The target is the phenylacetic acid degradation protein of Fervidicoccus fontis: MSEAINKSEIREKIIEALKGVYDPEIPVNIYDLGLIYEIQVNDDMSVYIRMGLTTPFCPMVSSIVSVVEEEVEKKLSSLGFKKVYVDIDISKPWSAKMITKEGREQLKSIYGYDIVEEMIKREEEMMSSEKT

The starting binder is a nanobody (VHH): QVQLVESGGGLVQAGGSLRLSCAASGINIKFYSMAWYRQDPGKQRALVARIYVLGSIVYDDSVKGRFTISRDNAKNTVHLQMNSLKPEDTAVYYCNAYLHPLEESYWGQGTQVTVSS

Backbone model:
Amino acid sequence: MSEAINKSEIREKIIEALKGVYDPEIPVNIYDLGLIYEIQVNDDMSVYIRMGLTTPFCPMVSSIVSVVEEEVEKKLSSLGFKKVYVDIDISKPWSAKMITKEGREQLKSIYGYDIVEEMIKREEEMMSSEKT
Amino acid sequence: QVQLVESGGGLVQAGGSLRLSCAASGINIKFYSMAWYRQDPGKQRALVARIYVLGSIVYDDSVKGRFTISRDNAKNTVHLQMNSLKPEDTAVYYCNAYLHPLEESYWGQGTQVTVSS
Repeated sequence: MSEAINKSEIREKIIEALKGVYDPEIPVNIYDLGLIYEIQVNDDMSVYIRMGLTTPFCPMVSSIVSVVEEEVEKKLSSLGFKKVYVDIDISKPWSAKMITKEGREQLKSIYGYDIVEEMIKREEEMMSSEKT
Repeated sequence: QVQLVESGGGLVQAGGSLRLSCAASGINIKFYSMAWYRQDPGKQRALVARIYVLGSIVYDDSVKGRFTISRDNAKNTVHLQMNSLKPEDTAVYYCNAYLHPLEESYWGQGTQVTVSS
């Protein structure tokens, strides 16, 4: 089998691990929030993850990064991966439009209505009133 | 109508303890990030402690190890246990409820804490 097939399997395991990591303010895992911008599986058996935050100055960022590193390392430990690099990218603001279908359904179940639709409406209203 | 009502403030000697309570009505606090803020005269409110929806907690460095935030979702209340109080802890303390997804924030009227030396 080719190396491309093996990297795809490793990527799926990484995503599974990320679905076990939750945002402290929005009760959905960070993958289904759309916070994972890049997953790179390197030939040197290292992993690079670029991710955002729902708020740019989250005081929990160090804790979240540590949990991501730990969960991904644990998921991949039997496969010889040891180094996981996490980079926080707040260069673009997170938007509720980035929430996956699964995340939206989970939030609807938790709050009892389609709160993501309301989040999107408020984001659009705020953009139109700011004129920047 | 959302209301947050603080209680448990008062005058206490340095080294003493107080337990602040915040009773919420009009919201279910289990969906909210709950926090205590303090305000000194002429200054903006400053975060003292926050308990997030899923149970993570953040404290200001000046109160770590002395203050404990907790929530009782069944009673719809939030508490701040304030131990080893110091004169510099003197301030008005406010309860805050924040719903991050909708950026909805509610505040109580505040309760005075005065720590005498």

Numbering is sequential along each chain, not by an antibody scheme. The site combines loops, carrying target Pro24, Glu25, Ile26 and Met60, with helices, carrying Ile110, Tyr111, Ile115, Met119 and Arg122. Initially, the binder's CDR2 meets the loops, CDR1 meets the helical surface, and CDR3 spans both. Every structure and binding outcome here comes from computation rather than experiment. Each variant is built on and compared with the template, the best design so far.

What does V58L+L99F do to the starting design?

Prediction: It is superior by the score and becomes the template. In CDR2, the longer Leu58 keeps target Met60 and reaches Pro59. In CDR3, Phe99 keeps target Tyr111 and adds Ile115. Binder His100 also switches its hydrogen bond from target Glu25 to Thr54. Broader nonpolar packing plausibly helps, though this pair does not separate the substitutions.

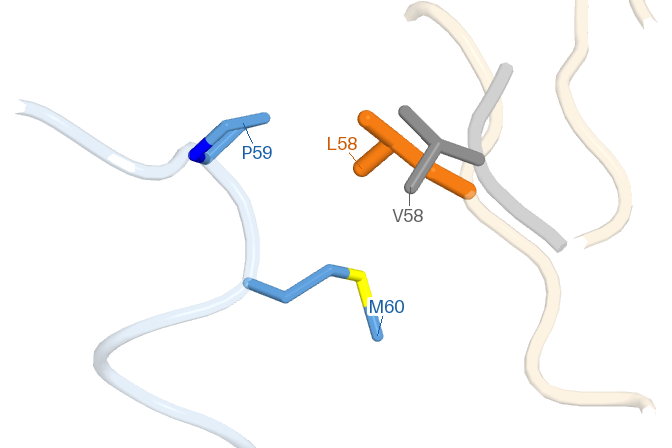
V58L beside target Pro59 and Met60, with the old side chain gray, the new one orange and target residues blue. Only one of the repeated predictions is pictured each time, with dashes for its possible hydrogen bonds; some don't hold up in repeat predictions, and the text doesn't count them.

How does F31N+L54W fare?

Prediction: It is far inferior by the score and is dropped. In the template, binder Phe31 rests on target Tyr111, and binder Leu54 on target Tyr22 and Pro27. The variant cannot be placed reliably, so lost packing and excess bulk are only possible explanations.

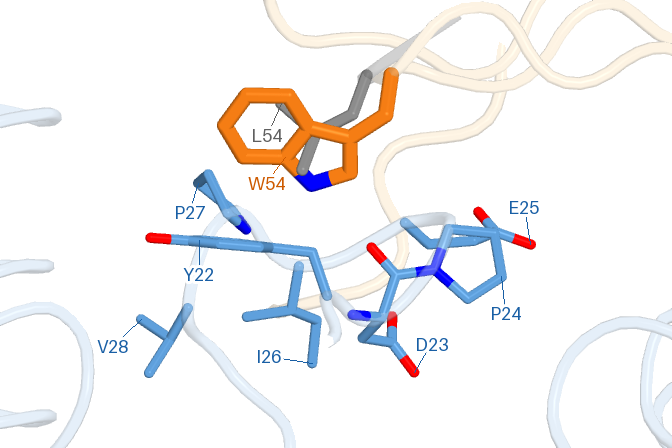
L54W with the target stretch from Tyr22 to Val28.

What follows from S33T?

Prediction: Binding is expected to stay about the same, and the template stands. Serine and threonine at this CDR1 position both only graze target Glu25, so the extra methyl group seems to add little.

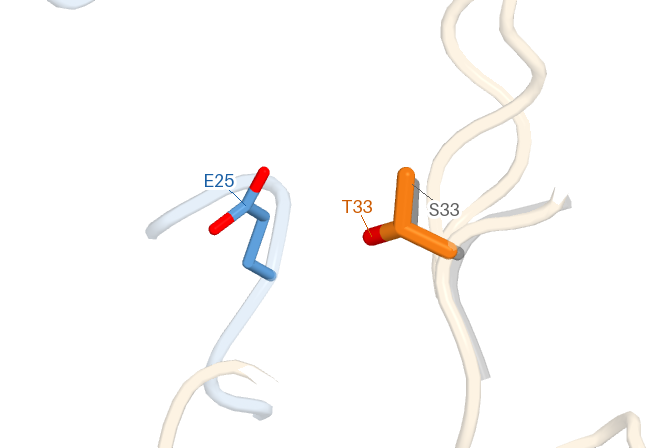
S33T beside target Glu25.

What is the effect of Y52I+P101W?

Prediction: The pair is predicted to diminish binding greatly and is not kept. Binder Tyr52 covers target Pro24, Glu25 and Met60, while binder Pro101 fits against target Ile115 and Met119. Replacing both leaves no trustworthy pose, and neither substitution can be singled out.

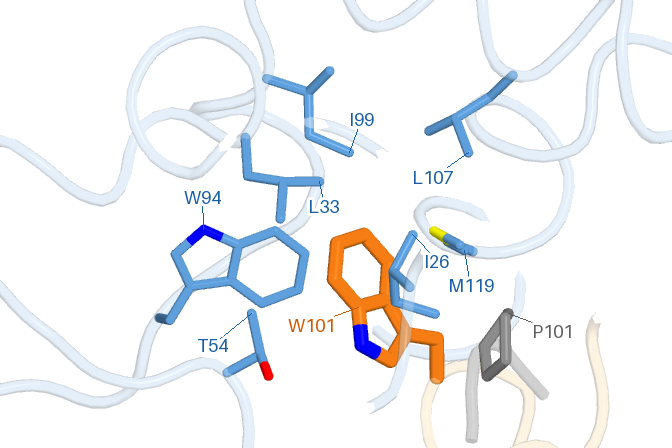
P101W among target residues including Ile26, Trp94, Leu107 and Met119.

How does S33R compare with the template?

Prediction: It is predicted to boost binding and is carried forward. Where serine hardly reached target Glu25, Arg33 forms a salt bridge, probably because it supplies both length and positive charge. Binder Phe31 also picks up target Ile110, while binder Tyr98 loses its packing against Glu25.

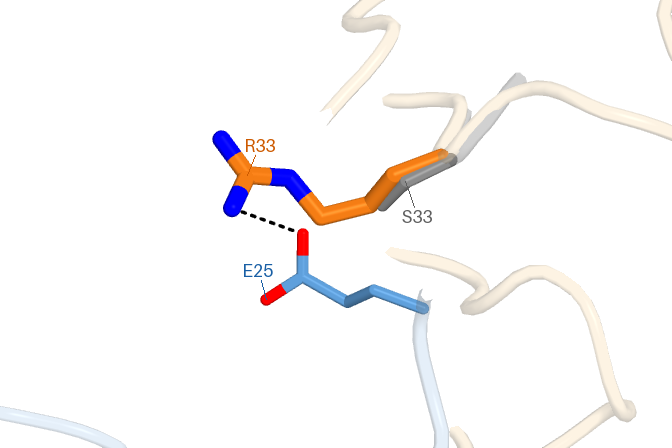
S33R beside target Glu25.

What happens with Y52Q+L58E?

Prediction: The variant is far inferior by the score, so the template stays. Binder Tyr52 lies across target Pro24, Glu25 and Met60, and binder Leu58 against target Pro59. Polar replacements may suit these prolines and the methionine poorly, but no dependable structure emerges to show it.

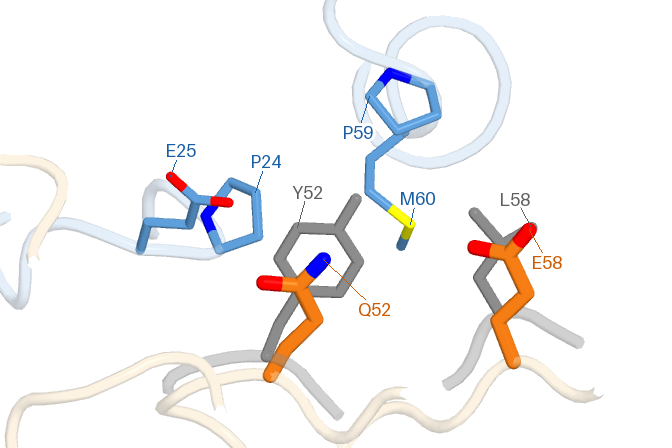
Y52Q+L58E with target Pro24, Glu25, Pro59 and Met60.

What does F99L do?

Prediction: This reversion is predicted to diminish binding sharply, and Phe99 stays. The binder's phenylalanine spans target Tyr111 and Ile115, whereas leucine only brushes Tyr111. As both are hydrophobic, the ring's size and flat shape appear to matter.

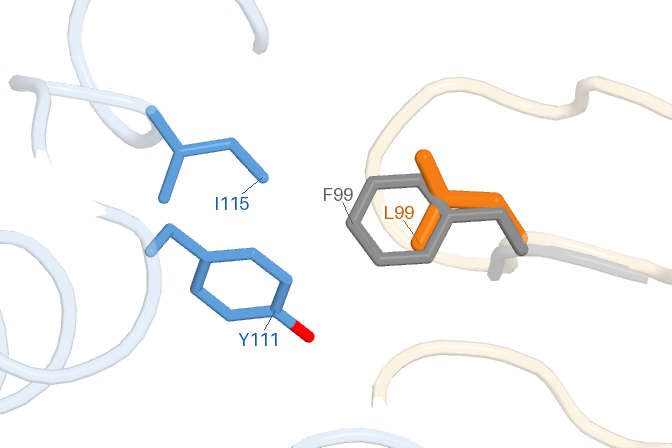
F99L beside target Tyr111 and Ile115.

How does H100G fare?

Prediction: It is inferior by the score and is set aside. His100 in CDR3 nestles against target Glu25, Ile26 and Thr54 and hydrogen-bonds to Thr54. Glycine keeps only a faint touch on Glu25, suggesting that this spot needs a side chain to fill it.

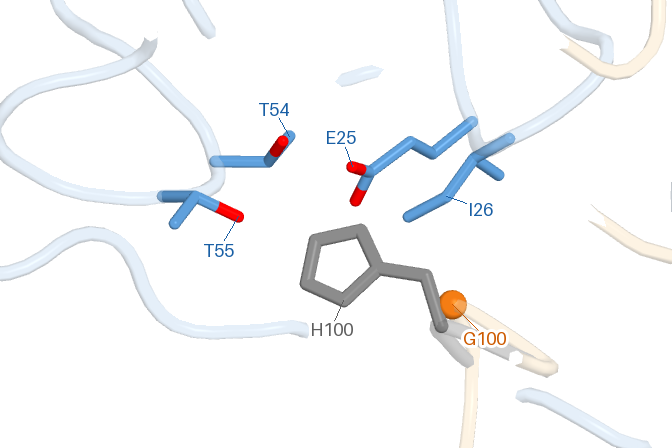
H100G with target Glu25, Ile26, Thr54 and Thr55.

What comes of R33W+L102F?

Prediction: It is far inferior by the score and is discarded. Tryptophan cannot reproduce binder Arg33's salt bridge to target Glu25. Binder Leu102 sits against target Glu118 and Met119, with a backbone hydrogen bond to Arg122. The variant's pose is too uncertain to say how either new ring fits.

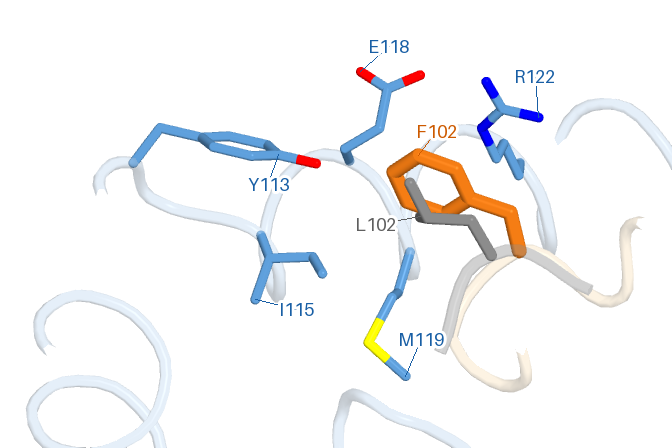
L102F with target Tyr113, Ile115, Glu118, Met119 and Arg122.

What is expected of F99D?

Prediction: It is predicted to diminish binding greatly and is not adopted. Phenylalanine's packing against target Tyr111 and Ile115 disappears, and aspartate finds no lasting partner. Binder Leu102 also loses target Met119. A short, charged side chain seems ill suited to this hydrophobic patch.

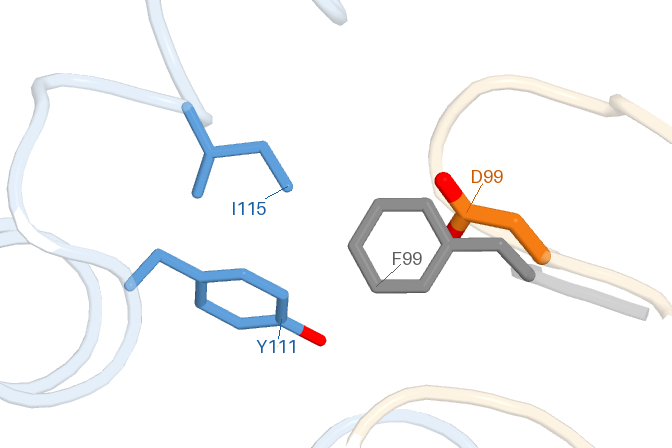
F99D beside target Tyr111 and Ile115.

How does R33G+R50G compare?

Prediction: It is inferior by the score, leaving the template unchanged. Neither glycine holds a target contact. Binder Arg33 had bridged to target Glu25, while binder Arg50 only skimmed target Pro59, so the lost salt bridge is the likelier cause. CDR3 contacts shift too, with Phe99 losing target Tyr111 and His100 its hydrogen bond to target Thr54.

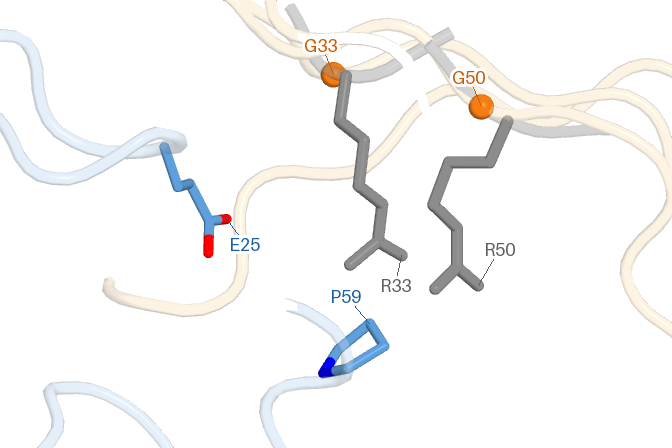
R33G+R50G with target Glu25 and Pro59.

And R33G+E104Q?

Prediction: This pair is predicted to diminish binding and is dropped. Salt bridges vanish between binder Arg33 and target Glu25, and between binder Glu104 and target Arg122. Neither replacement makes a stable contact. Binder Glu103 takes over the pairing with Arg122, apparently without making up the whole loss.

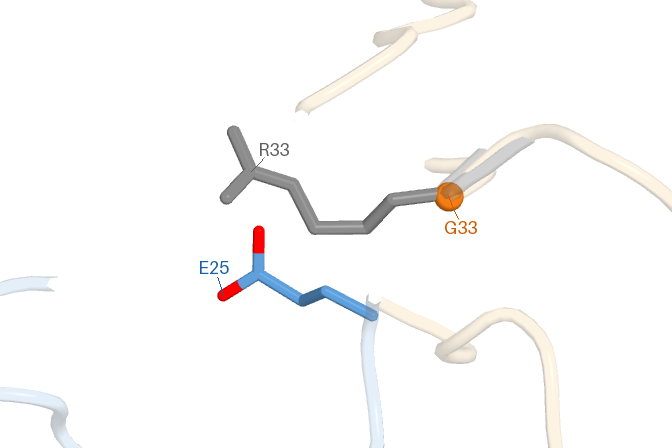
R33G beside target Glu25.

What does L54F+F99E do?

Prediction: It is far inferior by the score and is not kept. Binder Leu54 had touched target Tyr22, and binder Phe99 target Tyr111 and Ile115. No reliable pose results. An acid at binder position 99 is suspect, given F99D, but L54F may contribute.

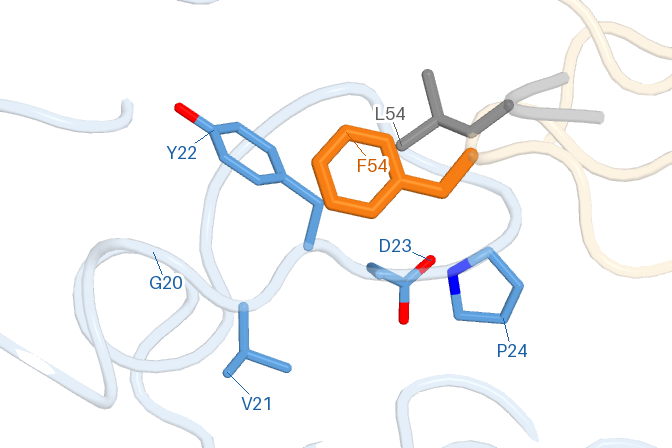
L54F with the target stretch from Gly20 to Pro24.

What follows from V53I+L54D?

Prediction: The variant is superior by the score and becomes the template. In CDR2, Ile53 keeps valine's backbone-to-backbone hydrogen bond with target Pro24 and extends its packing from Glu25 to Ile26 and Pro27. Binder position 54 trades target Tyr22 for Pro24. Fuller coverage of the loop may explain the gain, but neither substitution is tested alone.

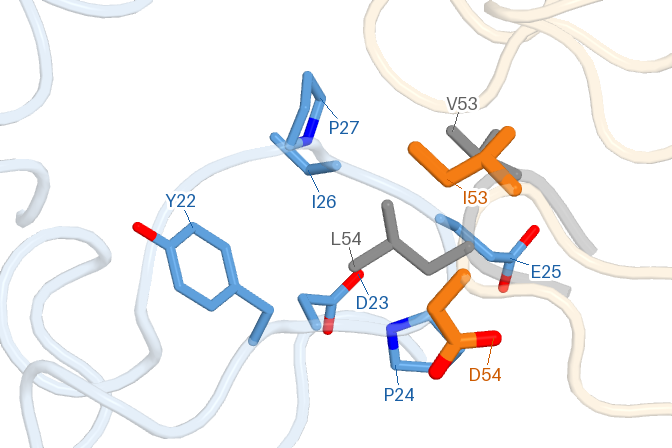
V53I+L54D with the target loop from Tyr22 to Pro27.

How does Y52L+Y98K fare?

Prediction: It is predicted to diminish binding sharply, and the template stands. Binder Leu52 retains target Glu25 but loses tyrosine's contacts with Pro24 and Met60, and the nanobody sits differently. Binder position 98 scarcely meets Glu25 either way, which points tentatively to the missing ring at 52.

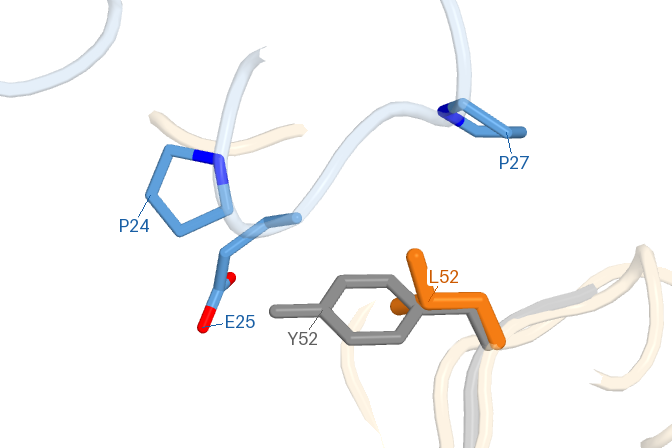
Y52L near target Pro24, Glu25 and Pro27, with the old binder laid onto the new pose.

What is the effect of Y98H+P101L?

Prediction: It is about level by the score and is not carried forward. Binder Leu101 keeps proline's contacts with target Ile26, Ile115 and Met119 and adds Leu107 and Tyr111, while binder position 98 stays peripheral. Binder His100 loses a hydrogen bond to target Thr55, which may offset the extra packing.

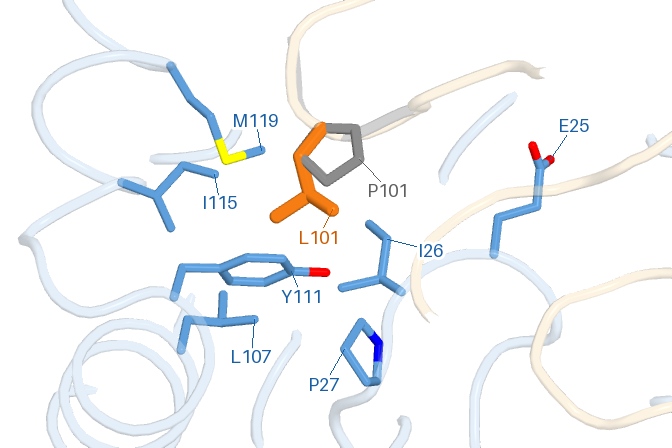
P101L among target residues including Ile26, Leu107, Tyr111, Ile115 and Met119.

What happens with F31L+H100K?

Prediction: The pair is predicted to boost binding and joins the template. Binder Leu31 covers target Ile110 and Tyr111, as phenylalanine did. Binder Lys100 retains histidine's contacts with target Glu25, Ile26 and Thr55, and now lies against Thr54 and hydrogen-bonds to its backbone. A flexible, positive donor may fit better here, though F31L could share the credit.

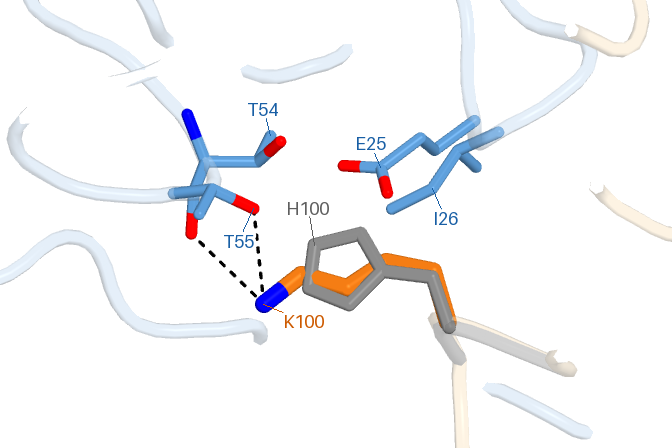
H100K with target Glu25, Ile26, Thr54 and Thr55.

What comes of K100M+L102I?

Prediction: It is far inferior by the score and is discarded. Binder Met100 still meets target Glu25 and Ile26 but lacks lysine's hydrogen bonds to Thr54 and Thr55. Binder Ile102 touches only target Arg122, losing Ile115, Glu118, Met119 and leucine's backbone hydrogen bond. Binder Glu104's salt bridge goes too. Both the missing amine and isoleucine's branching near the backbone could be responsible.

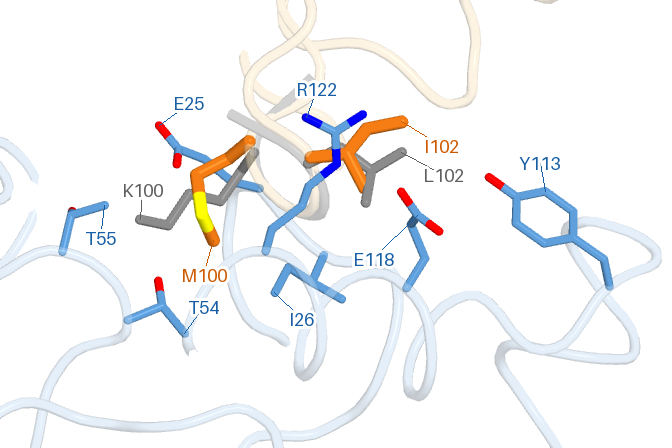
K100M+L102I with target residues including Glu25, Thr54, Thr55, Glu118 and Arg122.

The best design overall, far superior to the start by the score and confidently modelled, carries F31L+S33R+V53I+L54D+V58L+L99F+H100K: QVQLVESGGGLVQAGGSLRLSCAASGINIKLYRMAWYRQDPGKQRALVARIYIDGSILYDDSVKGRFTISRDNAKNTVHLQMNSLKPEDTAVYYCNAYFKPLEESYWGQGTQVTVSS

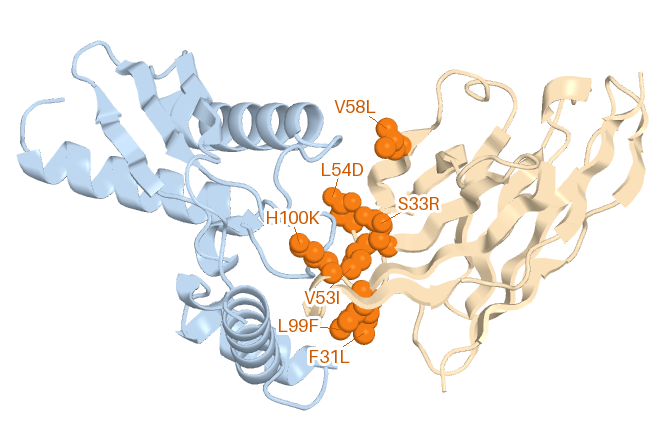
The final complex, with the target pale blue, the binder pale orange and side chains that differ from the start as orange spheres.

Against the target's helices, the predictions favor hydrophobic binder residues: above all Phe99 on target Tyr111 and Ile115, supported by Leu31, Pro101 and Leu102, with acidic Glu104 pairing with target Arg122. Against the loops, they favor a long positive side chain at binder position 33 for target Glu25, and a hydrogen-bond donor such as Lys100 for target Thr54 and Thr55. The binder's aromatic Tyr52, along with Ile53, Asp54 and Leu58, completes the cover of the loops.

The predictions argue against leucine or an acid at binder position 99 and glycine at 100. Replacing binder Arg33, Tyr52 or Leu102 also looks risky, although that evidence comes from paired substitutions.